Target, a PIN domain-containing protein from Cyanobacteriota: MVDLYILDTDCVSLILYNQPQLIANTAKHQVAITIVTVQELFNGWVNRINDTSQINNLPQLYSKFWTTVKYLQTMEILDFTPEADHCLKQLLTNNPPLRKNRLQKDMRIGAIALSIGATVVTRNQKDFTQIPRLKIEDWTL

Starting nanobody, numbered sequentially along the chain: QVQLVESGGGLVQAGGSLRLSCAASGSISEYRLVGWYRQAPGKQRELVAAIAFTKVIVYADSVKGRFTLSRDNAKNTVYLQMNSLKPEDTAVYYCNVKRKRFYWGQGTQVTVSS

Co-folded model of the target and the binder:
């Protein structure tokens, strides 16, 4: 069985920004992202493009958004399955402090990882270490 | 399915040079990573050099300045120019491409004699 690693949203951004340690590690391991990361990346670009202060930057913004879309087409993207939803509900029932709105996308990523036994790759260990039994690595060190 | 064919390995004296080639059956611009790995006996497979999605090239610290990765998109071929070879570079060298899955070549032996 090959260990599967789930990159969080920040790690995907760092790869697109050419962070060398992270790129080298993605070369060594079976990696995926989740549909939650796709959501976060799209929300980010939609918000930047809709910001009226950016009206003079639209070609650059759309070009970067398009680059992001092309990158995502090269990735395995994991769904938010009924099994992940079950893991999420147990996680939040058993750990009320994790119910904060700002944590929910991270909790969804963590729940997907738990449901399939994958390791989360993140620089945000503070939030992810709160999830019991979740395997976490930081590939920027 | 992607087919990868490596060539260019062999026996060389320390200080010498070799050029490895990897021909791919599909467009190499379609891949998240394209590069070379090596595995010495009793060691884990390690990254040597790769071209990232953004076209930036990453090298292992042990080969920086001595190895140069390049590609020819028209021929769907990736090259590894290996200069100033050391006995420590002795390994089987594998071409690898990544999209959603990993695709590996069969490997080519490089032996550097002291």
């Amino acid at each position: 069985m090959v260990d599967l690693y789930i990159l969080d949203t920040d790690c995907v951004s760092l790869i697109l920004y050419n962070q060398p340690q992270l790129i080298a590690n993605t070369a060594k391991h079976q990696v995926a992202i989740t549909i939650v990361t796709v959501q976060e990346l799209f929300n980010g670009w939609v918000n930047r493009i809709n910001d009226t202060s950016q009206i003079n930057n639209l070609p650059q913004l759309y070009s970067k958004f398009w680059t992001t879309v092309k990158y995502l087409q090269t990735m395995e993207i994991l769904d938010f399955t009924p099994e992940a939803d079950h893991c999420l509900k147990q996680l939040l029932t058993n750990n009320p402090p994790l119910r904060k709105n700002r944590l929910q996308k991270d909790m969804r990523i963590g729940a997907i990882a738990l449901s399939i036994g994958a390791t989360v790759v993140t620089r945000n260990q503070k939030d992810f270490t709160q999830i019991p039994r979740l395997k976490i690595e930081d590939w920027t060190l | 399915q992607v087919q990868l064919v490596e060539s260019g390995g062999g026996l060389v004296q320390a200080g010498g040079s070799l050029r490895l080639s990897c021909a791919a059956s599909g467009s190499i611009s379609e891949y998240r990573l394209v590069g070379w790995y090596r595995q010495a006996p009793g060691k884990q497979r390690e990254l040597v050099a790769a071209i990232a999605f953004t076209k930036v090239i990453v090298y292992a610290d042990s080969v920086k300045g001595r190895f140069t990765l390049s590609r020819d998109n028209a021929k769907n071929t990736v090259y590894l120019q290996m200069n100033s070879l050391k006995p420590e570079d002795t390994a089987v060298y594998y071409c690898n491409v990544k999209r959603k899955r990993f695709y590996w070549g069969q490997g080519t032996q490089v032996t550097v004699s002291s």

All structures and binding effects here are predicted by computation, not measured in a laboratory.

## Variant 1

Is Leu33→Thr with Lys98→Arg a predicted upgrade over the parent, the best nanobody so far?

Result: No, it's a downgrade. In the parent, Leu33 (CDR1) and Lys98 (CDR3) both touch target Ala27, and Lys98 hydrogen-bonds to its backbone. The variant cannot be placed reliably on the target, so contacts offer no explanation.

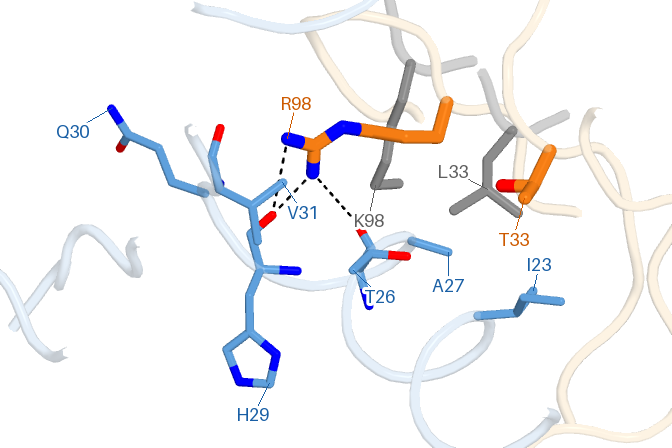
Leu33→Thr and Lys98→Arg near target Ala27, with old side chains gray, new ones orange and target residues blue. Here and below, any dashes link polar atoms that lie close in one sampled model; the text goes by what most predictions agree on, which may be fewer bonds.

## Variant 2

Are Phe53→Tyr, Arg99→Trp and Phe102→Trp together expected to enhance or reduce affinity?

Result: Expected to enhance it greatly; this becomes the parent. In CDR3, Trp99 adds target Gln73 to the existing Thr74 contact, and Trp102 adds target Lys28 to His29 and Gln30. In CDR2, Tyr53 keeps target Lys70 and Tyr71 but loses Thr74. The broad tryptophan rings may bury more surface, though no edit is isolated.

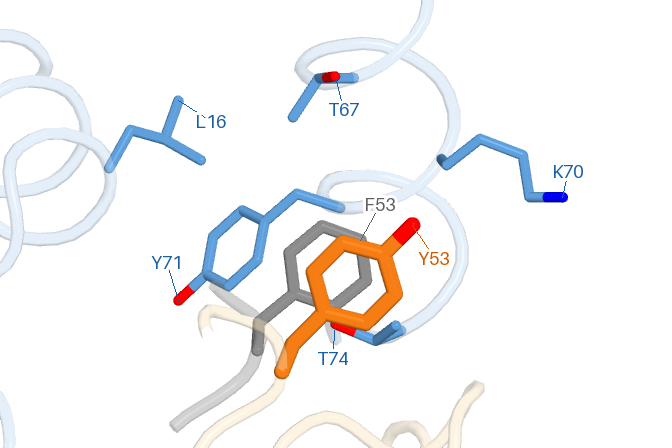
Phe53→Tyr near target Lys70, Tyr71 and Thr74.

## Variant 3

How does Tyr53→Phe fare against the parent in the prediction?

Result: It fares better and is carried forward. Phe53 holds target Lys70 and Tyr71 while gaining Leu16 and Thr74. This partly greasy patch probably prefers a ring without a hydroxyl, which suggests the previous gain came from one or both tryptophans.

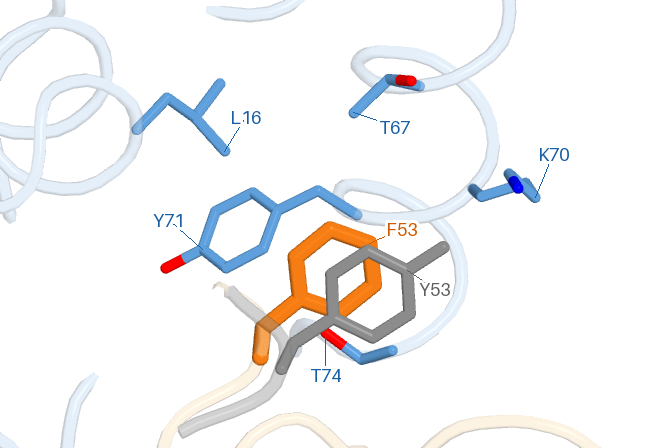
Tyr53→Phe near target Leu16, Lys70, Tyr71 and Thr74.

## Variant 4

What is the expected binding outcome of Arg32→Glu, Phe53→Leu and Trp99→Arg?

Result: Likely much impaired. The parent's Arg32 (CDR1) lies against target Tyr71 and Met75, Phe53 covers the patch around Tyr71, and Trp99 rests on Thr74. The variant has no dependable modelled position, and the loss cannot be assigned to one edit.

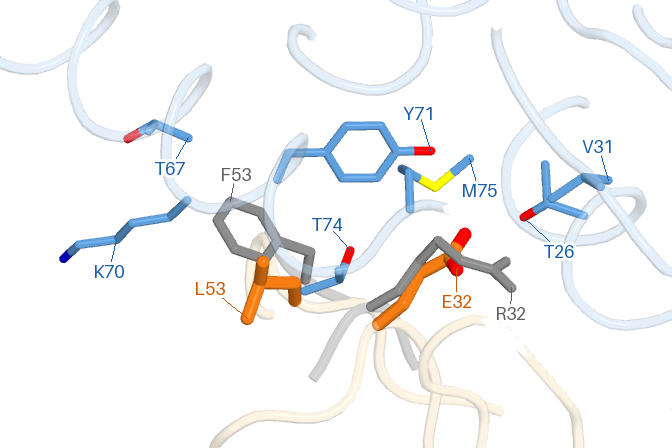
Arg32→Glu and Phe53→Leu near target Tyr71, Thr74 and Met75.

## Variant 5

With Glu30→Asp and Arg32→Gln, is the nanobody predicted to bind more tightly or more loosely?

Result: More tightly, making this the new parent. CDR1 residue 30 only grazes target Lys70 and Thr74, before and after. Gln32 keeps target Met75 but gives up Tyr71. Meanwhile, the nanobody's Lys98 trades its side contact with target Ala27 for hydrogen bonds to the backbone of Thr26 and His29, and its Lys100 bonds to the backbone of target Gln73. Better seating of CDR3 may explain the gain.

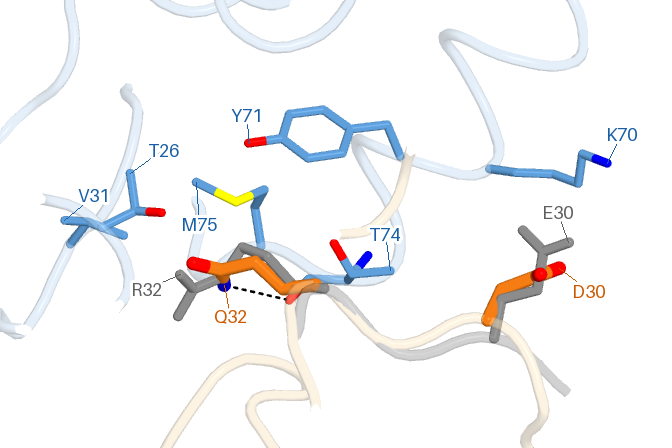
Glu30→Asp and Arg32→Gln near target Lys70, Tyr71 and Met75.

## Variant 6

Is Trp99→Arg with Trp102→Phe a predicted upgrade?

Result: No, it's a large downgrade. Arg99 only skims target Thr74, where the tryptophan rested, and Phe102 touches target Ala27 instead of Lys28. The nanobody's Lys100 also loses its bond to target Gln73. Either lost ring could matter.

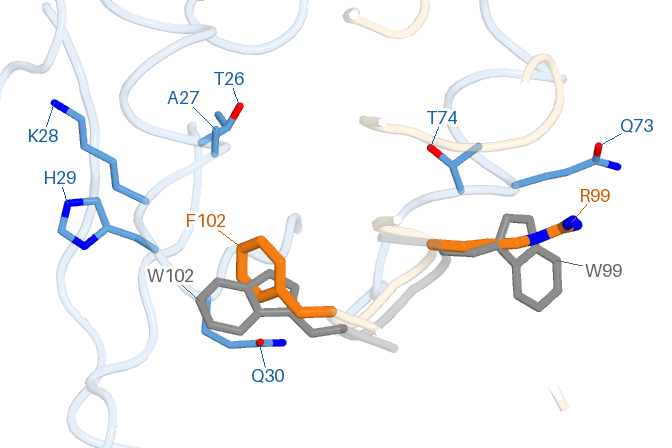
Trp99→Arg and Trp102→Phe near target Lys28, His29 and Thr74.

## Variant 7

Is Lys100→Arg expected to enhance or reduce affinity?

Result: Expected to do neither, so the parent stays. Both residues hydrogen-bond to the backbone of target Gln73, pair backbone to backbone with Thr74 and lie against Met75. Either long, positive side chain seems to serve.

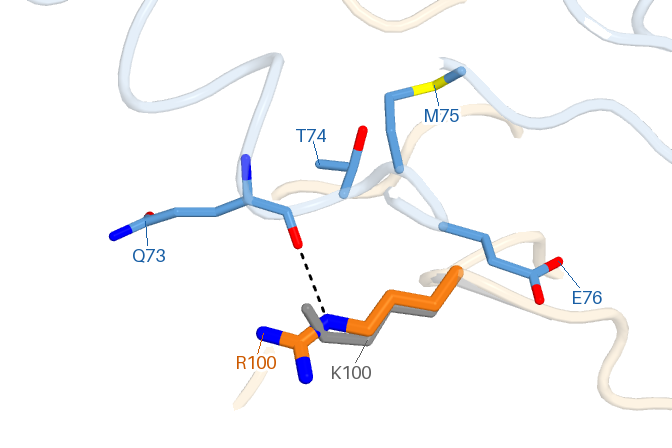
Lys100→Arg near target Gln73, Thr74 and Met75.

## Variant 8

How is Gln32→Glu with Trp102→Phe predicted to fare?

Result: It fares worse. Glu32 still touches target Met75 but carries a charge to this nonpolar side chain. Phe102 keeps target His29 and exchanges Lys28 for Ala27. Either change might contribute.

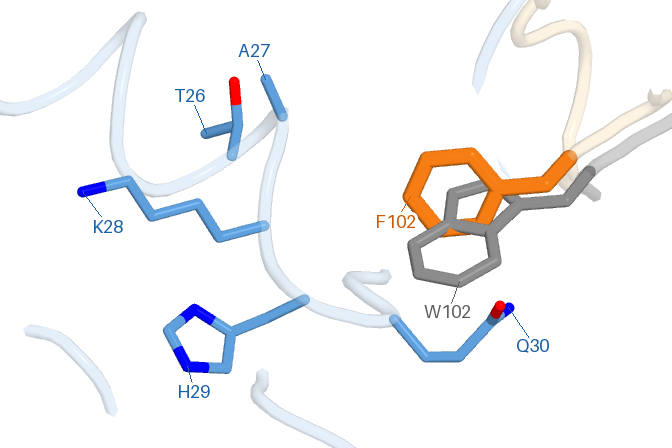
Trp102→Phe near target Ala27, Lys28 and His29.

## Variant 9

What binding outcome is expected from Phe53→Leu with Val58→Leu?

Result: Likely far weaker than the parent. Leu53 retains target Lys70 and Tyr71 but loses Leu16 and Thr74. In CDR2, Leu58 sits against target Ile23 and Ala24, where valine only brushed Ile23. That added contact does not rescue the pair.

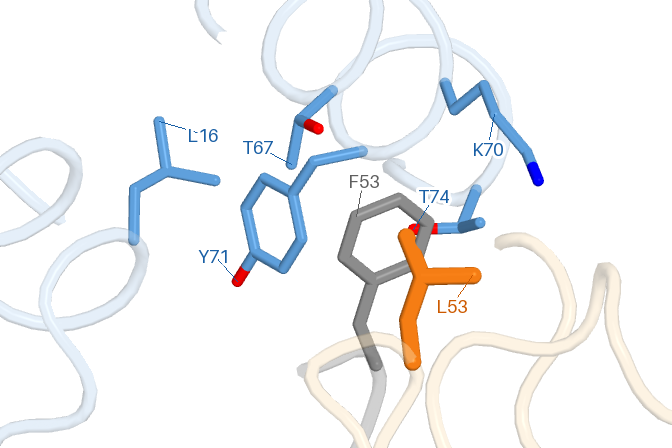
Phe53→Leu near target Leu16, Tyr71 and Thr74.

## Variant 10

Do Ala52→Ser, Lys100→Arg and Trp102→Phe make predicted binding tighter or looser?

Result: Looser. CDR2 residue 52 hardly reaches target Ile23 in either form. Arg100 keeps its bonds and adds target Glu76, Phe102 loses target Lys28, and the nanobody's Phe53 slips off target Leu16. Since Arg100 alone was neutral, Ser52 or Phe102 is the likelier cause.

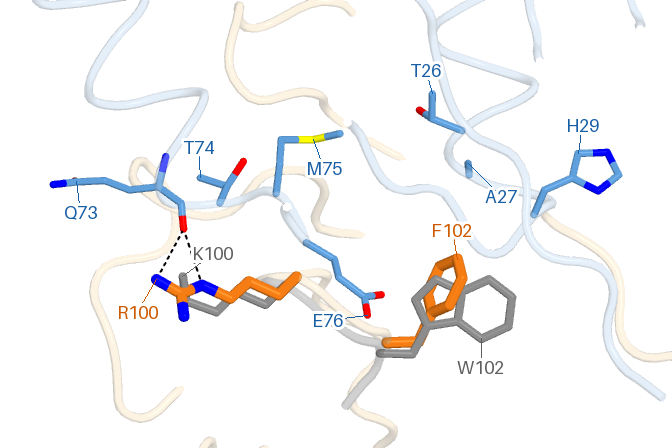
Lys100→Arg and Trp102→Phe near target His29, Met75 and Glu76.

## Variant 11

Do Phe53→Leu, Trp99→Arg and Lys100→Arg add up to a predicted upgrade?

Result: No, they are a steep downgrade. Leu53 loses target Leu16 and Thr74, and Arg99 scarcely meets Thr74. Arg100 bonds to the backbone of target Met75 instead of Gln73. The two missing aromatic rings are the main suspects.

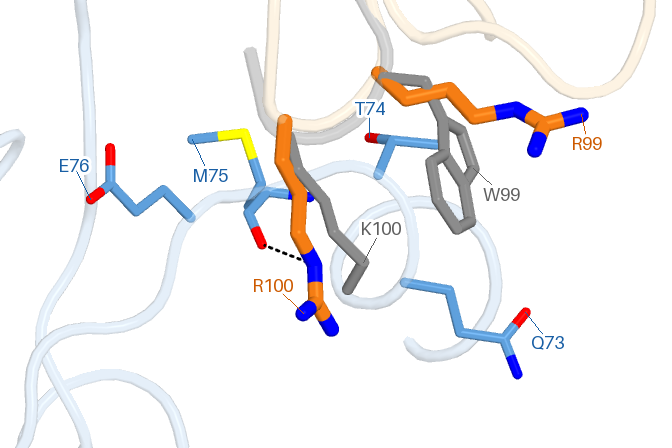
Trp99→Arg and Lys100→Arg near target Gln73, Thr74 and Met75.

## Variant 12

Is Trp99→Arg alone expected to enhance or reduce affinity?

Result: Expected to reduce it sharply. The firm contact with target Thr74 becomes marginal. The nanobody's Lys100 also loses its bond to target Gln73, and its Trp102 leaves target Lys28. The rigid ring probably both covers Thr74 and steadies CDR3 in a way flexible arginine cannot.

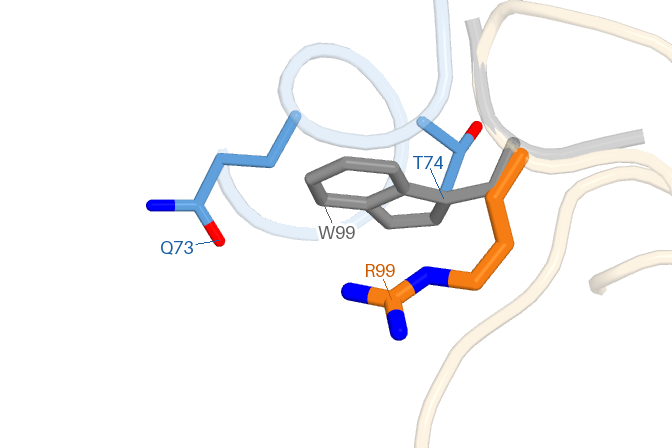
Trp99→Arg near target Gln73 and Thr74.

## Variant 13

How does Gln32→Glu fare by itself in the prediction?

Result: It fares worse. Both side chains touch target Met75, so contacts do not explain the loss. Their shapes are nearly identical, which points to the cost of partly burying a negative charge. This edit could also account for the loss in variant 8.

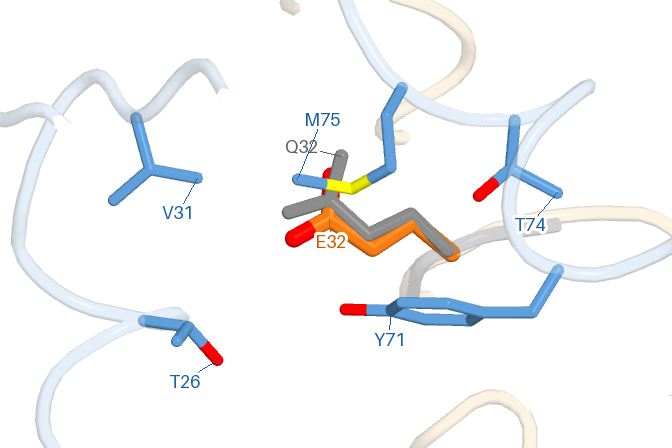
Gln32→Glu near target Tyr71 and Met75.

## Variant 14

What is the expected outcome of Phe53→Leu with Thr54→His?

Result: Binding is likely much impaired. Leu53 shifts to target Ile15, Leu16 and Tyr71, leaving Lys70 and Thr74. In CDR2, His54 replaces threonine's hydrogen bond to target Asn18 with bonds to the backbone of Ile15 and Leu16. These apparently fail to compensate, though histidine's own effect is unknown.

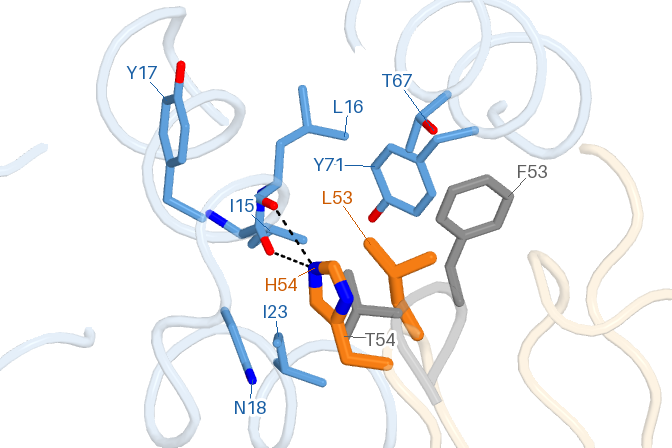
Phe53→Leu and Thr54→His near target Ile15, Leu16, Asn18 and Tyr71.

## Variant 15

With only Phe53→Leu, is the nanobody predicted to bind more tightly or more loosely?

Result: Far more loosely. Leucine touches target Lys70 and Tyr71 but no longer reaches Leu16 or Thr74. Being hydrophobic is apparently not enough: the patch seems to need the span of a flat ring. This edit could explain much of the loss in the earlier Leu53 variants.

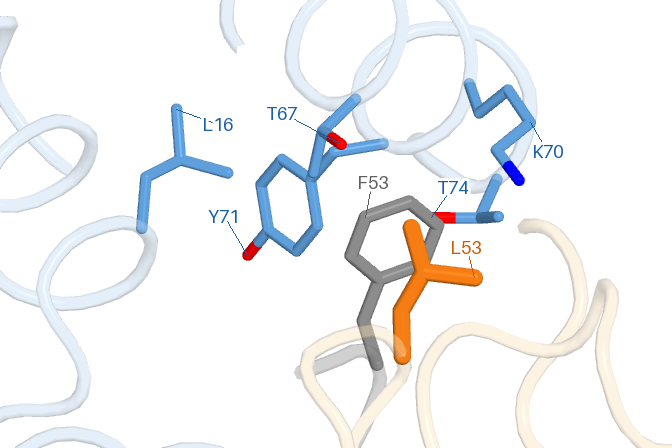
Phe53→Leu near target Leu16, Lys70, Tyr71 and Thr74.

## Variant 16

Is combining Phe53→Leu, Trp99→Arg and Trp102→Phe a predicted upgrade?

Result: No, it's a major downgrade. Leu53 again loses target Leu16 and Thr74, and Phe102 loses target Lys28. Arg99 now rests on target Thr74 and bonds to the backbone of Gln73, but the nanobody's Lys100 loses its own bond there. The result fits the separate losses from Leu53 and Arg99.

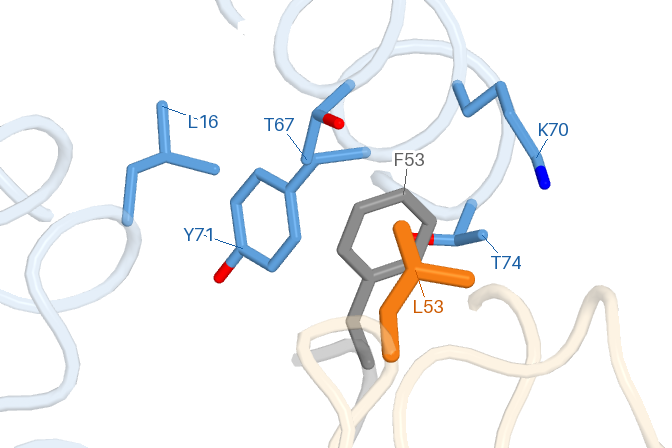
Phe53→Leu near target Leu16, Lys70 and Tyr71.

## Variant 17

Is Asp30→Asn expected to enhance or reduce affinity?

Result: Neither is expected, and the parent is kept. Aspartate grazes target Lys70 and Thr74, asparagine only Thr74. Charge seems to matter little at this edge. The nanobody's Lys100 loses its bond to target Gln73 here too, so that bond appears dispensable.

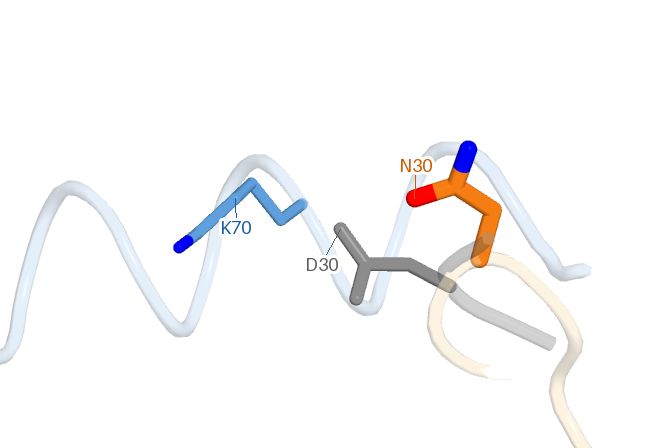
Asp30→Asn near target Lys70.

## Variant 18

How are Gln32→Asn, Lys100→Tyr and Trp102→Glu predicted to fare together?

Result: They fare far worse. The shorter Asn32 leaves target Met75 and hydrogen-bonds to Thr74. Tyr100 keeps the backbone pairing with target Thr74 and extends it to Glu76, but loses Gln73 and Met75. Glu102 only skims target His29 and loses Lys28. Uncovering Met75 and removing the ring at 102 are both plausible causes.

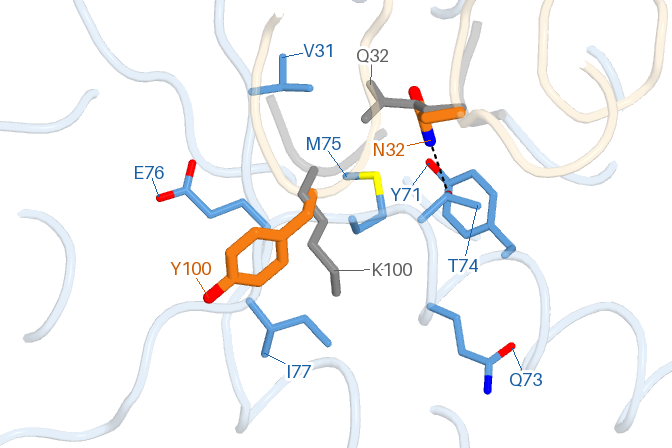
Gln32→Asn and Lys100→Tyr near target Thr74, Met75 and Glu76.

## What the target wants

The best design is variant 5, carrying Glu30→Asp, Arg32→Gln, Arg99→Trp and Phe102→Trp. It is predicted to bind far better than the starting nanobody, with a confidently modelled interface.

Final sequence: QVQLVESGGGLVQAGGSLRLSCAASGSISDYQLVGWYRQAPGKQRELVAAIAFTKVIVYADSVKGRFTLSRDNAKNTVYLQMNSLKPEDTAVYYCNVKWKRWYWGQGTQVTVSS

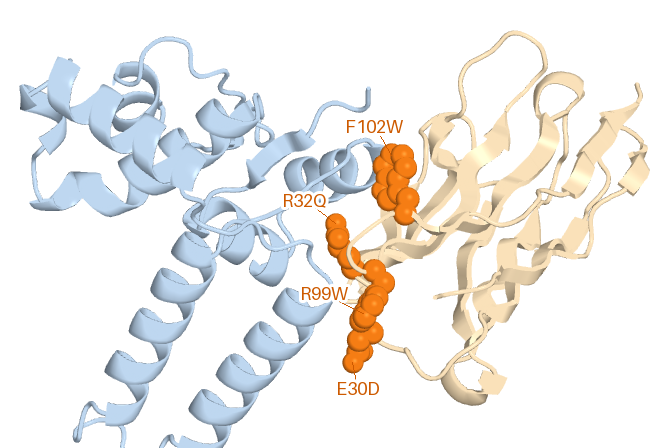
The final complex, with the target pale blue, the nanobody pale orange and side chains that differ from the start as orange spheres.

The predictions most clearly favor two aromatic anchors on the nanobody: Phe53, spanning target Leu16, Lys70, Tyr71 and Thr74, and Trp99, resting on target Thr74. They also favor neutral Gln32 against target Met75. Trp102, against target Lys28 and His29, is worth keeping, though it is never tested alone.

Around these, the modelled interface relies on nanobody Leu33, Tyr37 and Leu47 at target Ala27, Thr54 and Val56 at target Asn18, and Lys98 bonding to the backbone of target Thr26 and His29. Their individual importance is untested. Nanobody position 100 pairs with the backbone of target Thr74 and accepts lysine or arginine, while position 30 accepts aspartate or asparagine.

The predictions argue most strongly against leucine at 53 and arginine at 99, and also against tyrosine at 53 and glutamate at 32.